Side-chain replacements in a minibinder against V-type ATP synthase subunit F

The binder covers a largely nonpolar surface of V-type ATP synthase subunit F, formed by a helix near the N-terminus, the neighbouring strands and a stretch with several acidic residues. The binder has 70 residues in three helices. All structures and binding effects described here are inferred by computation, not observed in experiments.

Target sequence: MIVLGNRDFATGMLLAGVKKSFVFENRENAVEVLREIPRDEFIIANASVINSVPELEQFSNVVSIPDEVEDFGKIDDLQHIIKSVVGIELEV

Starting binder sequence: SKERIRARLAGMRENLANRTSSEPERILKEFIARQGEEPVPDEEIRRRIRRAKEFAEKAIDYVEELLANQ

The predicted pose of the binder on its target:
Amino acid sequence: MIVLGNRDFATGMLLAGVKKSFVFENRENAVEVLREIPRDEFIIANASVINSVPELEQFSNVVSIPDEVEDFGKIDDLQHIIKSVVGIELEV
Amino acid sequence: SKERIRARLAGMRENLANRTSSEPERILKEFIARQGEEPVPDEEIRRRIRRAKEFAEKAIDYVEELLANQ
Repeated sequence: MIVLGNRDFATGMLLAGVKKSFVFENRENAVEVLREIPRDEFIIANASVINSVPELEQFSNVVSIPDEVEDFGKIDDLQHIIKSVVGIELEV
Repeated sequence: SKERIRARLAGMRENLANRTSSEPERILKEFIARQGEEPVPDEEIRRRIRRAKEFAEKAIDYVEELLANQ
């Protein structure tokens, strides 16, 4: 399990015990982190990070998280999130 | 697998609930140093921990819900 997200999210997932929790700085640094990651690795990232890092499309198990705590009540976006987790749903 | 991910999420929730106030502060101070940031006051550390825990709890719930709706 890998986290690539904003400071608040990456910090929270680190406190939850995710050893490989990274703060997103820019695409170049993100690509360096992803270079050594298996393509079937479970990745959790903020929506803004996914939009900034097209290389994440090469990974089969990516979950999109809202950028703000306040946005988690938006269940209507489930179809967009399902697209981000296609590998998990289709492989189960 | 889906079951492995669910077990990991449950363990993560327990980690957030069971950690003492001093352990999260130590972890965050080490994380800040790893990022190359200047040290911050303890008041700011506590504020960041509170916000970060809330975010992680919401994200864990969200991912669990996604997996349950398959």

The first design changes binder isoleucine 5 to glutamate and valine 63 to tryptophan. Both original residues rest against target Phe42. The predicted call is reduced binding relative to the start. Glu5 has no lasting contact, Trp63 lies against target Met1 and Ile44, and binder Met12 loses target Met1 and Val18. Uncovering Phe42 and disturbing the nearby packing may both contribute.

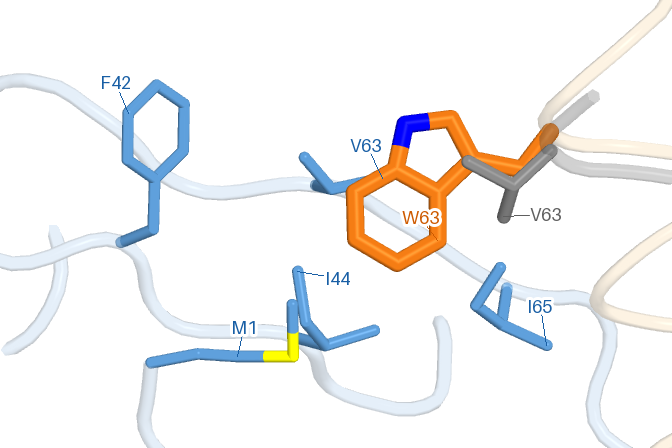
Valine 63 to tryptophan (old side chain gray, new orange), with target Met1, Phe42 and Ile44 among the blue residues. Dashes in these pictures mark polar contacts in a single prediction; the discussion ignores those that don't recur across predictions.

Glutamate 37 to tyrosine replaces the salt-bridge partner of target Arg7, and lysine 53 to leucine replaces a residue that grazes target Leu15. In the model, this variant performs worse than the start. Tyr37 hydrogen-bonds to target Glu25, and Leu53 meets target Leu15, which binder Leu16 leaves. These exchanges probably do not repay the lost charge pair.

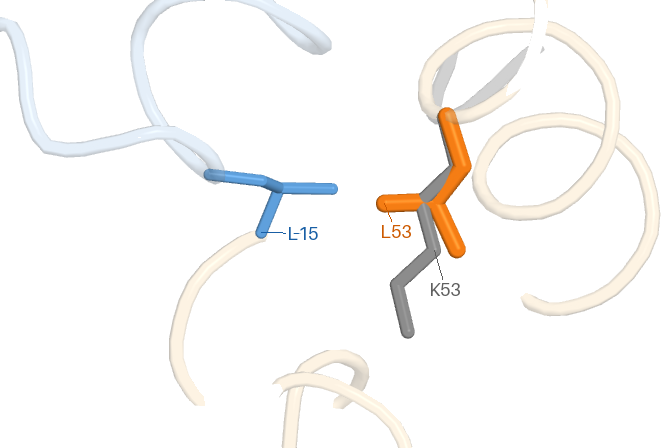
Lysine 53 to leucine, beside target Leu15.

The next design changes arginine 19 to aspartate, phenylalanine 31 to proline and glutamate 65 to histidine. Arg19 hydrogen-bonds to the backbone of target Leu15, Phe31 covers target Ala10, Thr11, Leu14 and Val23, and Glu65 has no stable target partner. In silico, affinity declines relative to the start. Asp19 and His65 do not engage the target, and Pro31 only brushes its Arg7. Lost contacts are a likely cause, and proline may also distort the second helix.

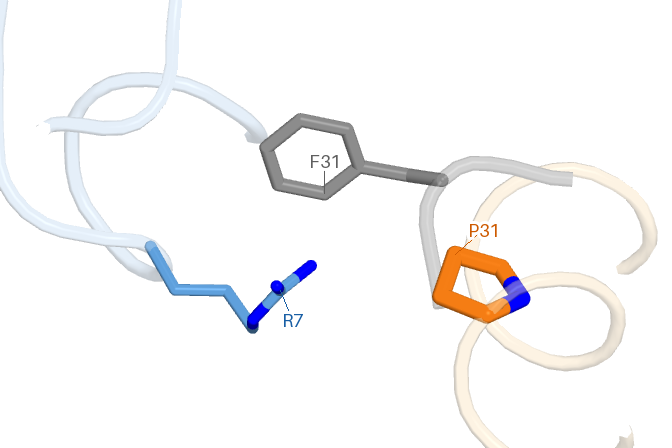
Phenylalanine 31 to proline near target Arg7, with the old binder overlaid on the new pose.

Leucine 28 to serine, arginine 34 to glutamate and glutamate 37 to isoleucine come together. The old residues respectively touch target Thr11, hydrogen-bond to the Ser21 backbone and pair with Arg7. The replacements produce weaker predicted binding. Ser28 makes only faint contact, Glu34 makes no stable one, and Ile37 lies against Arg7 without balancing its charge. Any of these losses could matter.

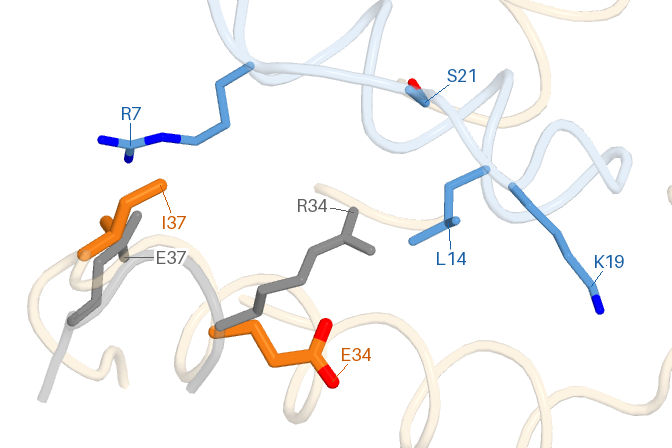
Glutamate 37 to isoleucine and arginine 34 to glutamate, with target Arg7 and Ser21.

Another design changes glutamate 54 to glutamine, valine 63 to arginine and glutamine 70 to asparagine. Glu54 touches target Val69, Val63 touches target Phe42, and Gln70 is free of the interface. With these replacements, the binder is expected to bind far more loosely. All three new residues only skim the target, and binder Ile5, Met12 and Ala59 lose target Phe42, Val18 and Phe9, respectively. A long, charged side chain at position 63 probably suits this nonpolar patch poorly.

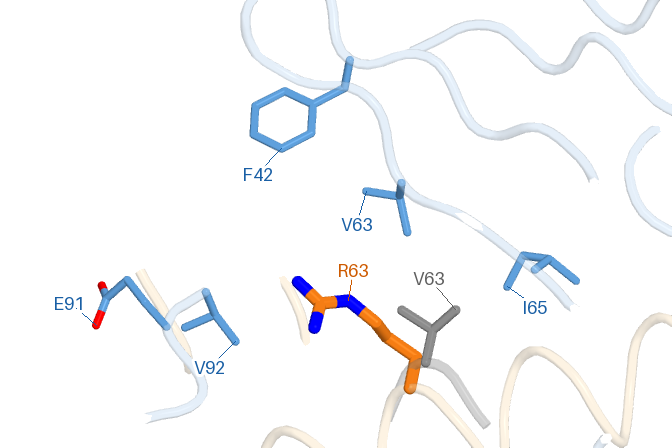
Valine 63 to arginine, with target Phe42, Ile65 and Glu91.

Alanine 56 to glutamate is combined with lysine 58 to arginine and asparagine 69 to aspartate. Ala56 sits on target Gly12, Lys58 lies along target Val69 and Phe72, and Asn69 has no lasting contact. The expectation is that this set greatly weakens binding. Arg58 keeps the same partners and Asp69 stays free, while Glu56 meets target Gly12 and Ala16 and binder Leu16 loses target Leu15. Burying a carboxylate where two helices approach closely is the likeliest cost.

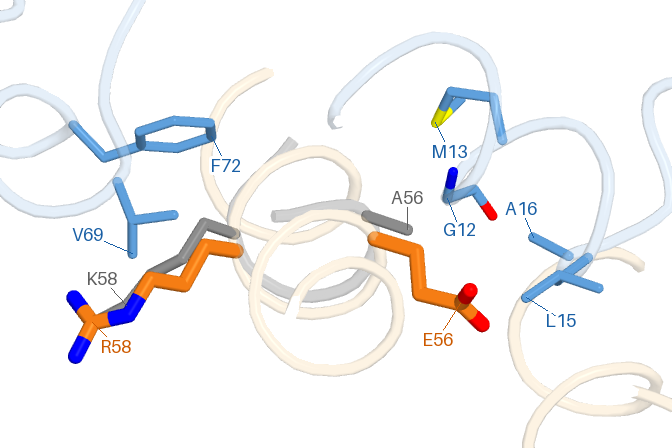
Alanine 56 to glutamate and lysine 58 to arginine, with target Gly12, Ala16, Val69 and Phe72.

Isoleucine 49 to valine and glutamate 54 to arginine alter residues that touch target Leu15 and Val69, respectively. The predicted call is essentially no change, so the start remains the best design so far. Val49 now hardly reaches Leu15, and Arg54 still lies against Val69. That contact probably uses the side chain's hydrocarbon stem, which survives the charge reversal.

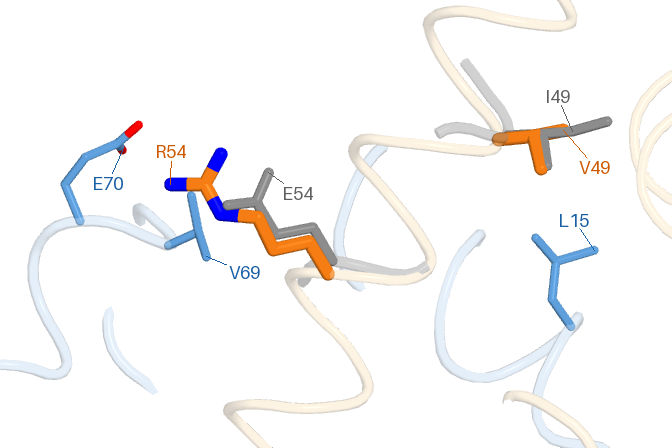
Glutamate 54 to arginine and isoleucine 49 to valine, with target Leu15, Val69 and Glu70.

The next replacements are methionine 12 to leucine, glutamine 35 to methionine and arginine 48 to tyrosine. Met12 spans target Met1, Met13, Ala16 and Val18, Gln35 touches target Val23, and Arg48 sits near the like charge of target Arg7. The variant is computed to perform worse than the start. Met35 keeps Val23 and Tyr48 removes the repulsion, but Leu12 loses both target methionines while gaining Gly17. Branched leucine may lack the reach this site needs.

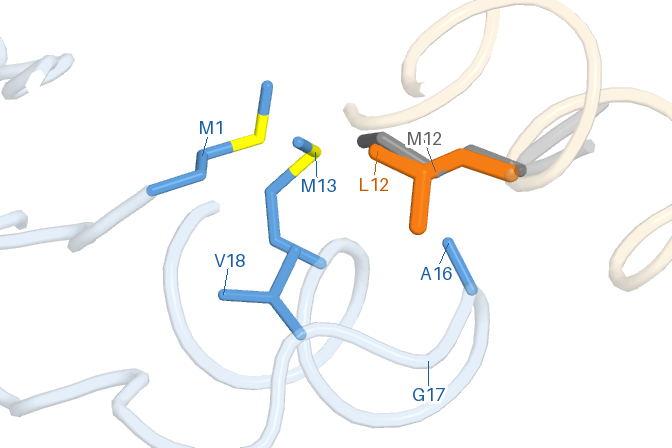
Methionine 12 to leucine, among target Met1, Met13, Ala16, Gly17 and Val18.

Arginine 34 to tryptophan is paired with phenylalanine 55 to leucine. Arg34 bonds to the backbone of target Ser21, and Phe55 nestles among target Asp8, Phe9, Asp67, Glu68, Val69 and Phe72. Modelled affinity falls below that of the start. Trp34 finds no stable partner, and Leu55 retains only Asp8, Glu68 and Val69. The loss of aromatic packing, of the hydrogen bond or of both may explain this.

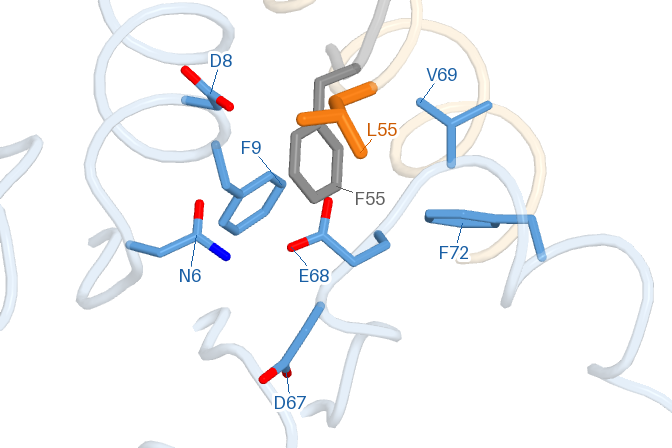
Phenylalanine 55 to leucine, with target Asp8, Phe9, Val69 and Phe72.

Methionine 12 to tryptophan and isoleucine 49 to glycine change the residues at the target's Met13 patch and Leu15, respectively. Together they produce much weaker predicted binding. Trp12 touches target Met1, Ala16, Gly17 and Val18 but not Met13, and binder Arg8 no longer rests on Met1. Gly49 scarcely reaches Leu15. The bulky ring may fit poorly, and glycine may loosen the third helix.

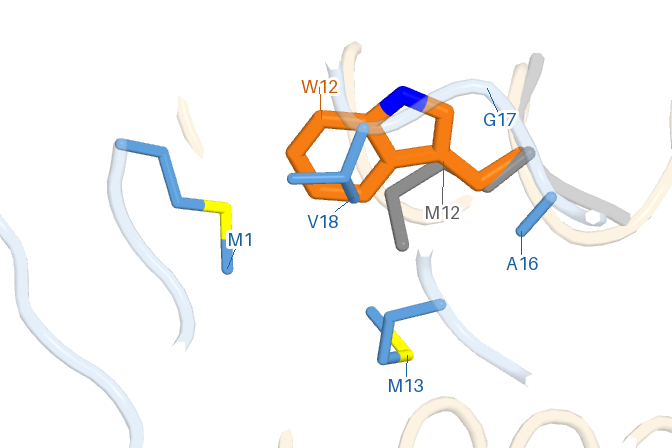
Methionine 12 to tryptophan, among target Met1, Met13, Ala16 and Val18.

Phenylalanine 31 to leucine replaces the ring over target Ala10, Thr11, Leu14 and Val23, and lysine 53 to arginine alters a marginal contact with target Leu15. The binder is predicted to bind about as before. Leu31 keeps only Thr11, Arg53 remains marginal, and binder Arg19 settles against Leu15. The contacts do not readily explain why so much packing is dispensable.

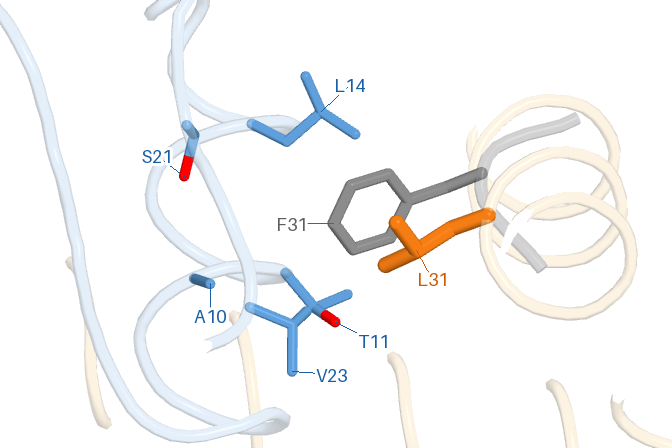
Phenylalanine 31 to leucine, with target Ala10, Thr11, Leu14 and Val23.

Methionine 12 to valine, at the patch around target Met13, accompanies alanine 59 to threonine, which faces target Phe9 and Ile65. The calculation suggests that the pair weakens binding. Val12 reaches only target Ala16, Thr59 adds target Ile44, and binder Leu16 loses target Leu15. A shorter residue 12 again seems to leave its site underfilled, though burying the threonine hydroxyl could also cost.

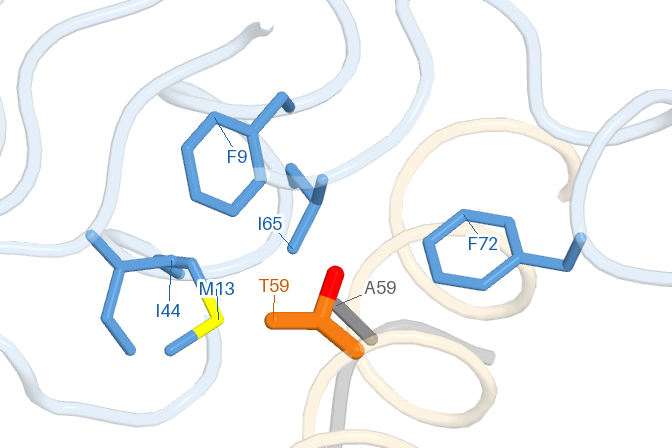
Alanine 59 to threonine, with target Phe9, Ile44 and Ile65.

The next design changes isoleucine 49 to valine, phenylalanine 55 to lysine and lysine 58 to serine. Ile49 touches target Leu15, Phe55 fills the site between target Phe9 and Phe72, and Lys58 covers target Val69 and Phe72. The predicted call is reduced binding. Val49 holds Leu15, and Lys55 touches target Asp8 and forms a salt bridge with Glu68, but neither it nor Ser58 reaches the aromatic rings. The charge pair apparently cannot substitute for that packing.

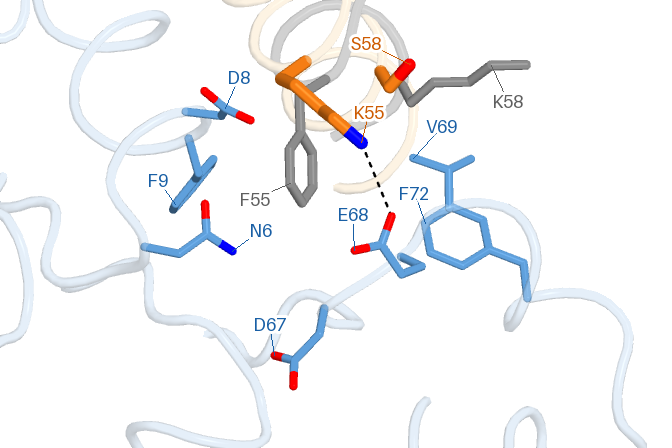
Phenylalanine 55 to lysine and lysine 58 to serine, with target Phe9, Glu68, Val69 and Phe72.

Tyrosine 62 to phenylalanine comes with leucine 66 to alanine. Tyr62 lies on target Ile65 and Phe72, and Leu66 skims target Val63 and Leu78. In the model, the variant performs on par with the start and is not kept. Phe62 retains both partners and adds target Ile81, while Ala66 grazes target Val85. The ring at position 62 seems sufficient without its hydroxyl.

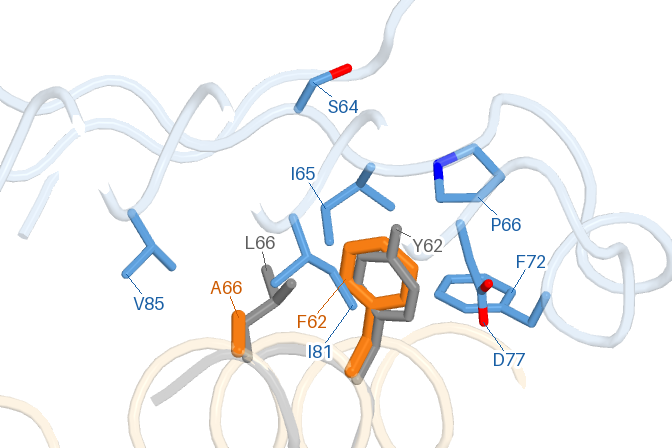
Tyrosine 62 to phenylalanine and leucine 66 to alanine, with target Ile65, Phe72, Ile81 and Val85.

Leucine 28 to valine and glutamate 54 to arginine alter residues touching target Thr11 and Val69, respectively. In silico, affinity improves over the start, and both replacements are carried forward in the best design so far. Val28 touches target Leu15 as well as Thr11, and Arg54 keeps Val69. Because Arg54 made no evident difference alongside Val49, a closer fit at position 28 is the likelier cause, although it is not tested alone.

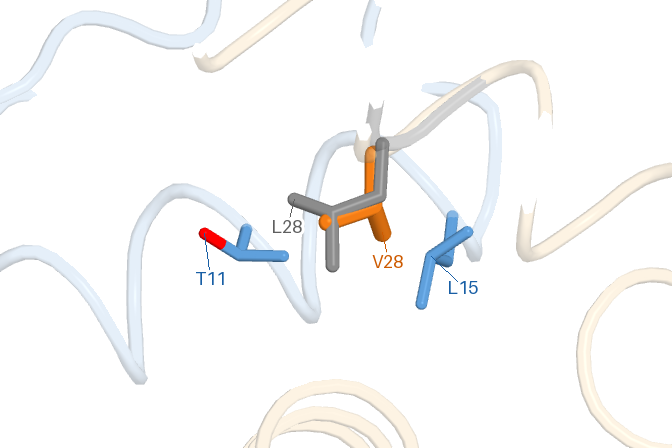
Leucine 28 to valine, with target Thr11 and Leu15.

On this background come proline 24 to alanine, isoleucine 49 to valine and alanine 52 to glycine. Here Pro24 and Ile49 only brush target Leu15, and Ala52 rests on target Thr11. The three produce tighter predicted binding, and all enter the best design so far. The new residues make only light contact, but binder Arg48, Arg51 and Ala56 gain packing against target Arg7, Asp8 and Met13, respectively. Smaller side chains may let the third helix settle closer.

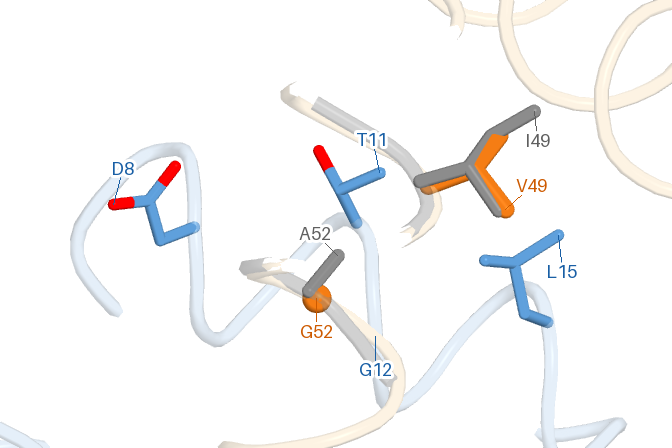
Alanine 52 to glycine and isoleucine 49 to valine, with target Asp8, Thr11, Gly12 and Leu15.

Alanine 24 to leucine and glutamine 35 to leucine replace one residue that grazes target Leu15 and one that rests on target Val23. The binder is expected to bind much as the best design so far does, and neither replacement is kept. Leu35 retains Val23 and Leu24 gains Leu15, but binder Arg19 and Val28 lose their packing there, and Val28 also leaves target Thr11. The gains and losses appear to cancel.

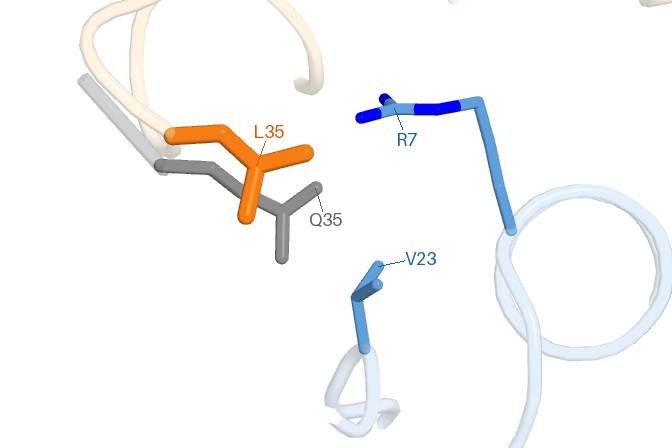
Glutamine 35 to leucine, with target Arg7 and Val23.

Asparagine 15 to valine is combined with phenylalanine 31 to tyrosine and alanine 59 to tryptophan. Asn15 hydrogen-bonds to the backbone of target Ala16, Phe31 covers target Ala10, Thr11, Leu14, Ser21 and Val23, and Ala59 touches target Phe9. The prediction is that this set weakens binding relative to the best design so far. Val15 loses the hydrogen bond, Tyr31 makes one to the Val23 backbone, and Trp59 adds target Met13, Phe72 and Val85. The binder shifts, with Ile5 leaving target Phe42 and both Arg8 and Met12 leaving target Met1, perhaps because tryptophan acts as a wedge.

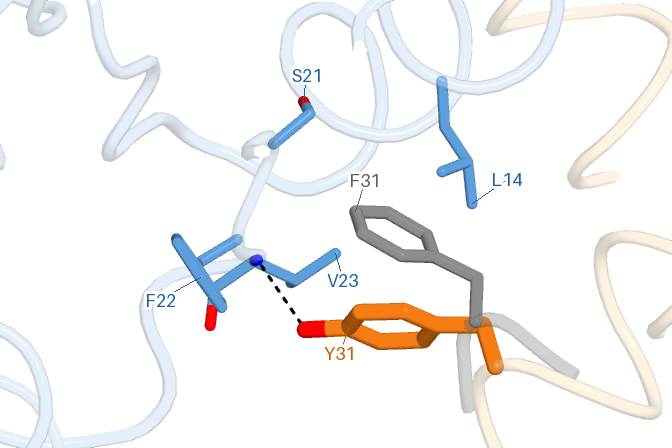
Phenylalanine 31 to tyrosine near target Leu14, Phe22 and Val23, with the old binder overlaid on the new pose.

The best design overall carries proline 24 to alanine, leucine 28 to valine, isoleucine 49 to valine, alanine 52 to glycine and glutamate 54 to arginine. It is predicted to bind far better than the start, through a confidently modelled interface in which Arg54 also forms a salt bridge with target Glu70.

Final binder sequence: SKERIRARLAGMRENLANRTSSEAERIVKEFIARQGEEPVPDEEIRRRVRRGKRFAEKAIDYVEELLANQ

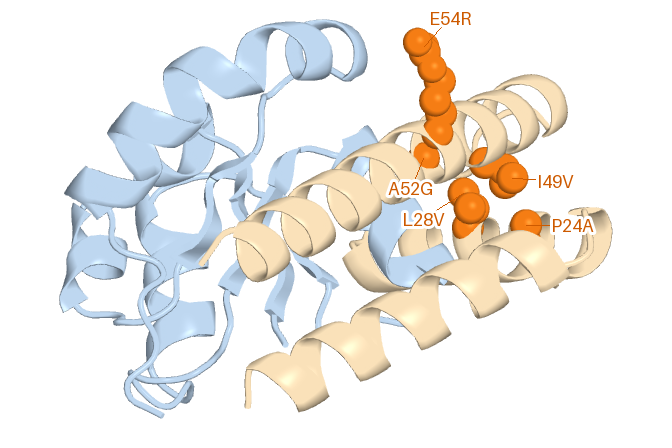
The final complex, with the target pale blue, the binder pale orange and side chains that differ from the start as orange spheres.

The predictions favor a close, mostly nonpolar fit, although each positional preference is inferred from grouped replacements. On the binder, they favor flexible Met12 at target Met1 and Met13, aromatic Phe55 at target Phe9 and Phe72, and aliphatic Ile5 and Val63 over target Phe42. Compact residues suit the target helix around Thr11, Gly12 and Leu15, with valine at binder positions 28 and 49, glycine at 52 and alanine at 56. Alanine also suits position 59, opposite target Phe9. At the rim, binder Glu37, Arg51 and Arg54 complement target Arg7, Asp8 and Glu70, while leucine at 31 and phenylalanine at 62 appear tolerated. The predictions disfavor designs that put charge at binder positions 5, 55, 56 or 63, tryptophan at 12, 59 or 63, proline at 31 or glycine at 49, and those that shorten Met12 or give up Glu37.